The target is an SMI1/KNR4 family protein from Actinomycetes.

Target sequence: MVPAGLPAALAVVGGERDGLLTATGVHLYASRDIPERNATYEGARYAPGFVLVGDDSGGLGFLVRADDPASPVFSSDLGDLDPAGFLPVAADLSSWAAALDSARAK

Starting binder sequence: SEVEKAIADAILKSVLRILYRLENEQGNDPDINSAIRLLLALKRGEAEDDEKVIEELKERLKEIFGGNVDEIIEIVREAVKILRQ

All structures and binding outcomes described here are computer predictions, not measurements.

The first variant changes the binder's I to F at position 36, and it scores far below the starting design. In the binder's second helix, I36 rests against the target's T40 and Y41. The model cannot place the variant reliably, so no new contacts can be read. A rigid aromatic ring may be too bulky for this spot.

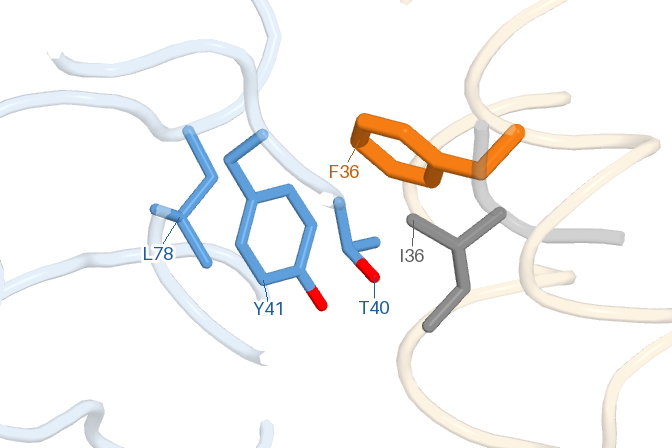
I to F at position 36 beside target T40, Y41 and L78, with the old side chain gray, the new one orange and target residues blue. Dashes in these pictures mark polar contacts in a single prediction; the discussion ignores those that don't recur across predictions.

Changing R to K at position 21 together with L to R at position 40 lowers predicted affinity. Binder R21, in the first helix, only grazes target S57, whereas L40, in the second, lies against target Y41 and G79. The variant's placement is uncertain. Putting a charge into that nonpolar contact is a plausible cost, though neither substitution is tested alone.

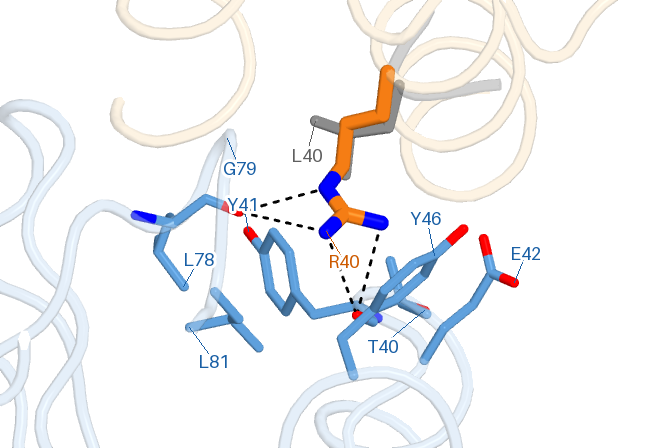
L to R at position 40, near target Y41, Y46 and G79.

With N to Y at position 24 and L to V at position 40, the variant scores below the starting design. From the first helix, binder N24 hydrogen bonds to target H27, R37, D55 and S57. Tyrosine trades that network for packing against target L21 and S57. The shorter V40 touches target Y46 instead of Y41 and G79, and binder I36 loses target T40. A new hydrogen bond from binder R44 to the backbone of target L81 apparently does not compensate.

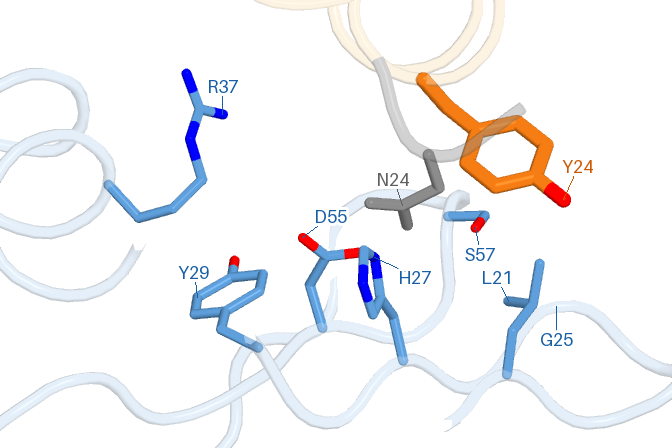
N to Y at position 24, among target L21, H27, R37, D55 and S57.

On its own, N to W at position 24 decreases predicted affinity sharply and leaves no dependable model of the complex. Asparagine's small amide can both donate and accept hydrogen bonds. A large indole probably cannot fit among the same polar partners or satisfy them.

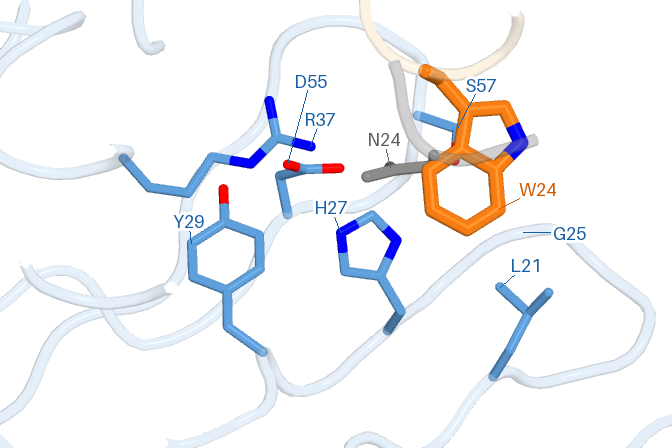
N to W at position 24, among target H27, R37, D55 and S57.

The next variant combines K to I at position 13, G to E at position 27 and N to V at position 33. Its predicted affinity is lower, and its position on the target is unresolved. Binder G27 and N33 have only marginal contacts, but K13, in the first helix, forms salt bridges with target D77 and D80. Isoleucine cannot pair with these acids, which may explain the decrease, although the effects are not separated.

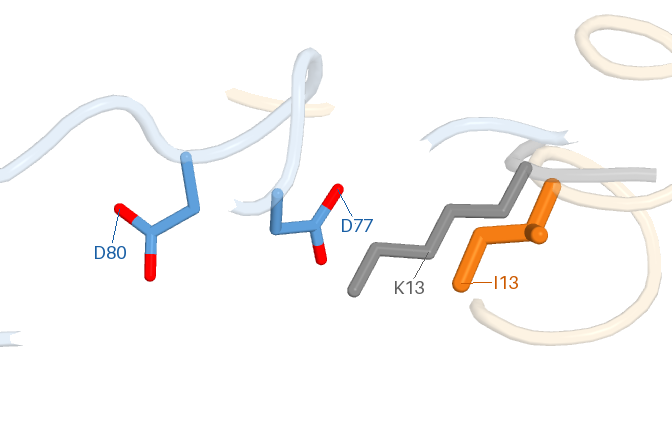
K to I at position 13, opposite target D77 and D80.

With G to I at position 27 alone, predicted affinity increases, and this becomes the best design so far. The glycine, in the loop after the binder's first helix, just brushes target R37. Isoleucine also reaches target H27 and D33, but only lightly. Added surface or a stiffer loop might help; contacts this faint do not settle the reason.

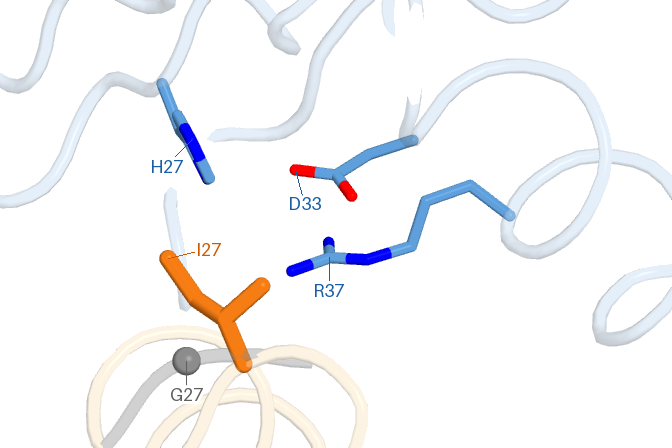
G to I at position 27, near target H27, D33 and R37.

Pairing R to K at position 17 with N to Y at position 24 scores far below the best design so far. In the first helix, K17 still lies against target G58 but lacks arginine's hydrogen bond to its backbone. Y24 again gives up the polar network for contact with target L21 and S57, while binder N33 gains a hydrogen bond to target R37. Given the earlier results at position 24, losing the asparagine is the likelier cause.

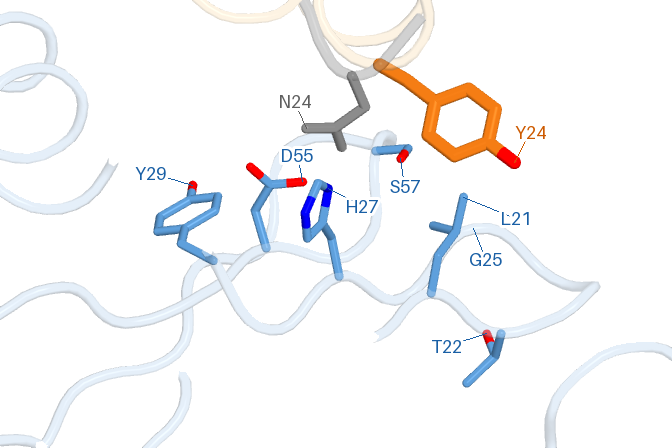
N to Y at position 24, with target L21, H27, D55 and S57.

Predicted affinity is also much lower with I to F at position 36 plus R to K at position 37, and no reliable arrangement emerges. Binder R37 only skims the target around E36 and T40, and lysine keeps its charge. The phenylalanine, already costly alone, probably disturbs the fit against target T40 and Y41 again.

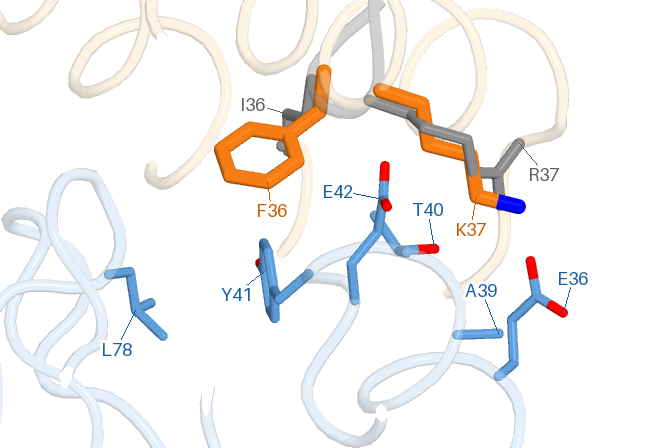
R to K at position 37 and I to F at position 36, near target E36, T40 and Y41.

Substituting D to S at position 9 and E to D at position 46 decreases predicted affinity. In the first helix, S9 removes a negative charge close to target D80 and makes no lasting contact. In a binder loop, D46 keeps the salt bridge to target R45 and adds a hydrogen bond to target Y46. Both look harmless or helpful, so the local contacts do not explain the result. Elsewhere, target R37 loses its hydrogen bond with binder N24 and gains one with N33, which may be a poor exchange.

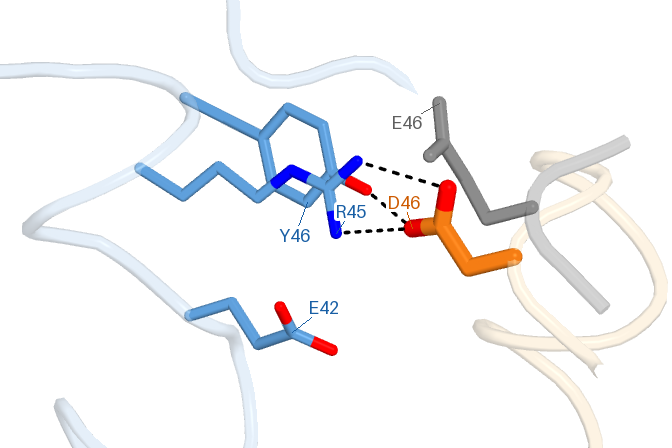
E to D at position 46, beside target E42, R45 and Y46.

A variant with R to L at position 17, L to I at position 40 and R to I at position 44 scores far below the best design so far. The original residues contact target G58, the Y41 and G79 patch, and Y46, respectively. The new complex is too uncertain to interpret. Leucine cannot make the side-chain hydrogen bond to target G58, and isoleucine's branching near the backbone may alter packing, but no single substitution can be blamed.

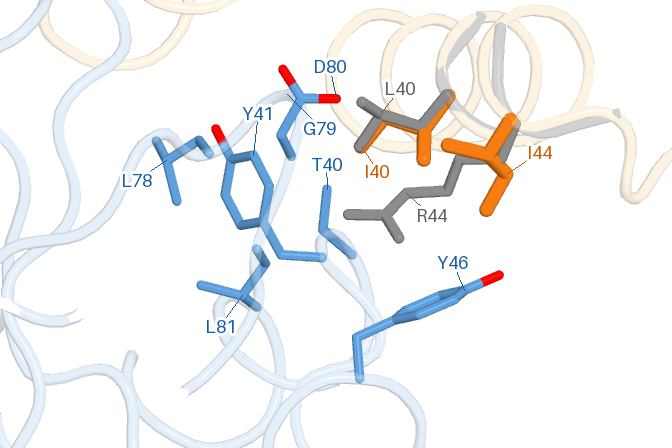
L to I at position 40 and R to I at position 44, laid onto the earlier design's pose near target Y41, Y46 and G79.

Combining R to Y at position 44 with E to M at position 46 brings a large drop in predicted affinity, with no trustworthy binding mode. Binder R44, in the second helix, leans on target Y46, and binder E46 pairs with target R45. Methionine cannot form that salt bridge, and tyrosine may not reproduce the packing of arginine's flexible chain.

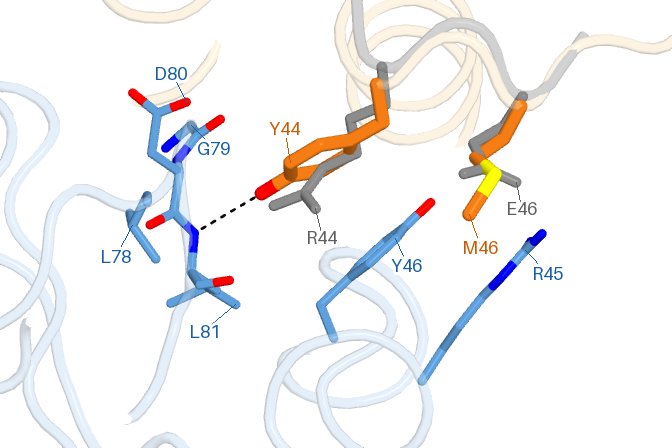
R to Y at position 44 and E to M at position 46, near target R45 and Y46.

With E to P at position 23 and R to Y at position 44, predicted affinity is far lower, and the model again fails to settle on a complex. Binder E23 forms a salt bridge with target R37 and a hydrogen bond with target Y41. Proline offers neither and may distort the first helix next to N24. Tyrosine at position 44 could also contribute.

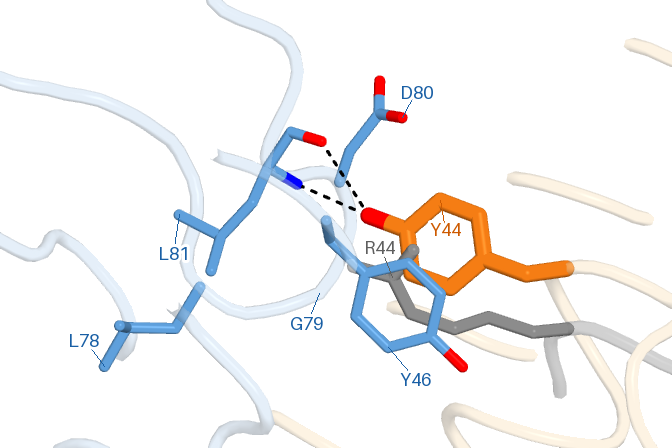
R to Y at position 44, near target Y46, G79 and L81.

The variant with R to K at position 17 and E to Q at position 23 scores above the best design so far, and both substitutions carry forward. Q23 gives up the salt bridge but hydrogen bonds to and packs against target R37 and Y41, without placing a negative charge near target D55. K17 only brushes target S57 and G58. Binder R21 gains a backbone-to-backbone hydrogen bond with target S57, and D9 no longer sits close to target D80, while K43 loses its hydrogen bond to target G79. Relief of charge repulsion is a reasonable explanation, though the credit belongs to the pair.

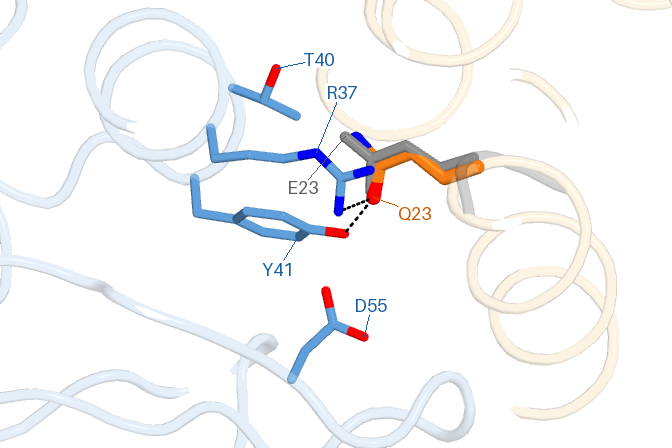
E to Q at position 23, among target R37, T40, Y41 and D55.

Predicted affinity decreases greatly with N to D at position 24, I to R at position 27 and N to G at position 33. No convincing complex is found. Aspartate matches asparagine in size but cannot donate side-chain hydrogen bonds, and it would bring a negative charge beside target D55. R27 would put a positive charge near target R37, and G33 cannot keep the hydrogen bond N33 now makes to target E36. Their separate effects are unknown.

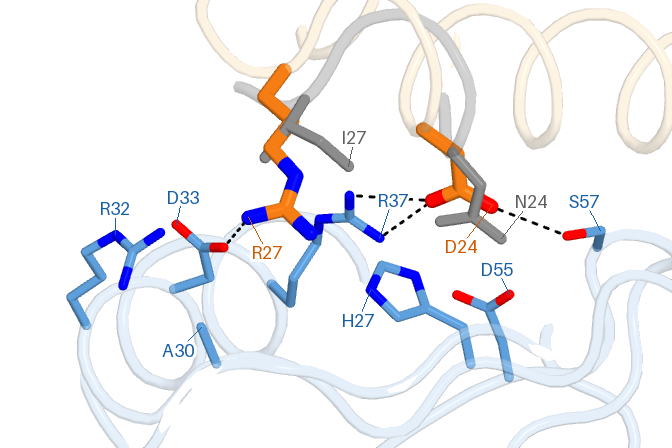
N to D at position 24 and I to R at position 27, near target H27, D33, R37 and D55.

Another variant carries R to D at position 21, N to R at position 33 and R to W at position 37, and scores far below the best design so far. Its placement is unreliable. Binder R21 bonds through its backbone to target S57, while binder N33 and R37 both engage target E36, the latter through a salt bridge. Tryptophan's bulk or added acidity near target D55 could be responsible.

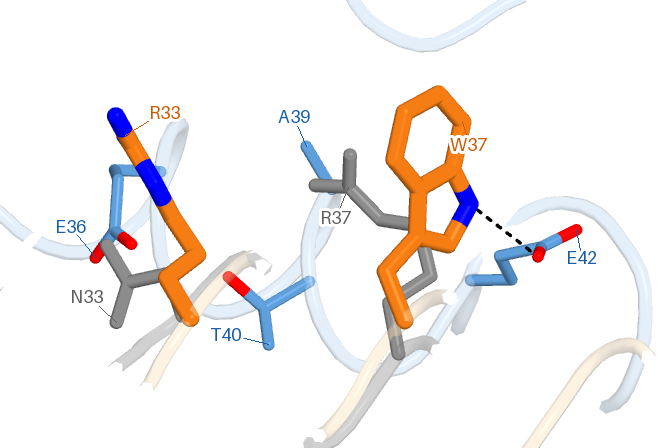
R to W at position 37 and N to R at position 33, facing target E36, A39, T40 and E42.

With Q to D at position 23 and E to I at position 46, predicted affinity is much lower and the complex is poorly defined. Aspartate restores the negative charge near target D55 and may be too short to reach target R37 and Y41 as glutamine does. Isoleucine can make neither the salt bridge to target R45 nor the hydrogen bond to target Y46.

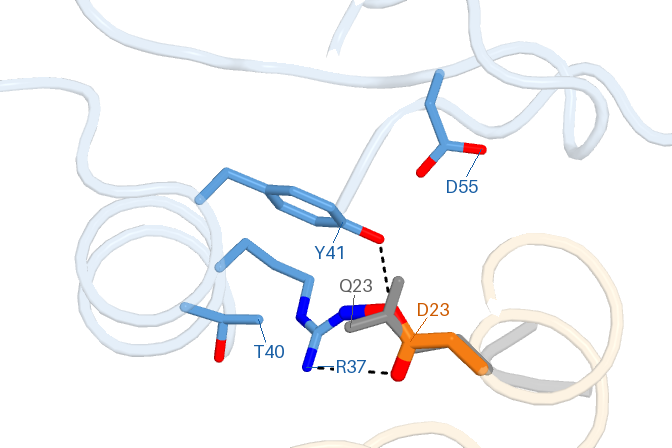
Q to D at position 23, near target R37, Y41 and D55.

Combining I to P at position 18, N to G at position 28 and N to P at position 33 increases predicted affinity, and all three are kept. Position 18 has no persistent target contact before or after, and G28 loses a hydrogen bond to target D33. P33, early in the second helix where proline is often tolerated, exchanges a hydrogen bond to target E36 for packing on target T40. Binder K43 regains its bond to the backbone of target G79 and also rests against it. However, Q23 loses some contact with target R37 and Y41, binder R37 loses its salt bridge, and D9 again lies near target D80. These mixed changes do not clearly explain the gain, and a proline within the first helix is a surprising part of it.

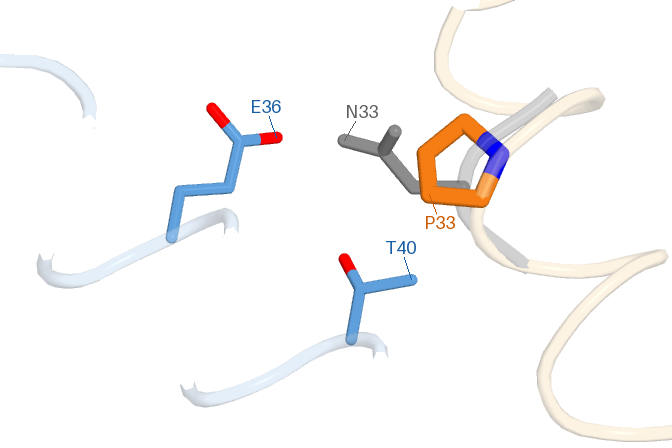
N to P at position 33, beside target E36 and T40.

This is the best design overall. It carries K17, P18, Q23, I27, G28 and P33, scores far above the starting design and has a confidently predicted interface.

Final binder sequence: SEVEKAIADAILKSVLKPLYRLQNEQIGDPDIPSAIRLLLALKRGEAEDDEKVIEELKERLKEIFGGNVDEIIEIVREAVKILRQ

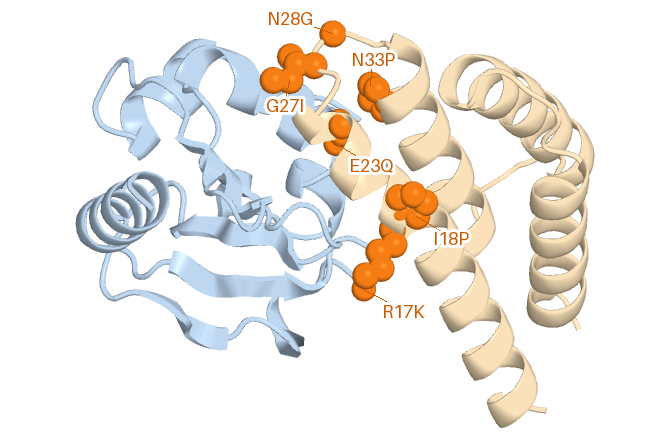
The whole final complex, with the target pale blue, the binder pale orange and side chains that differ from the start as orange spheres.

For this target, the predictions favor a small neutral amide at binder position 24, bonding to target H27, R37, D55 and S57, with glutamine beside it at position 23. Around target Y41, they favor aliphatic I36 and L40 on the binder. Binder Y20, never varied, also covers Y41, along with target G58, G59 and L78. The best design keeps complementary charges, with binder K13 facing target D77 and D80, K43 facing D80, and E46 facing R45, while binder R44 lies on target Y46. Isoleucine at binder position 27 is the only gain isolated by a single substitution.

The predictions argue most directly against large aromatic residues at binder positions 24 and 36. With less certainty, since these substitutions came in combinations, they also disfavor acids near target D55, replacing binder L40 or R44, and nonpolar residues at binder positions 13 and 46.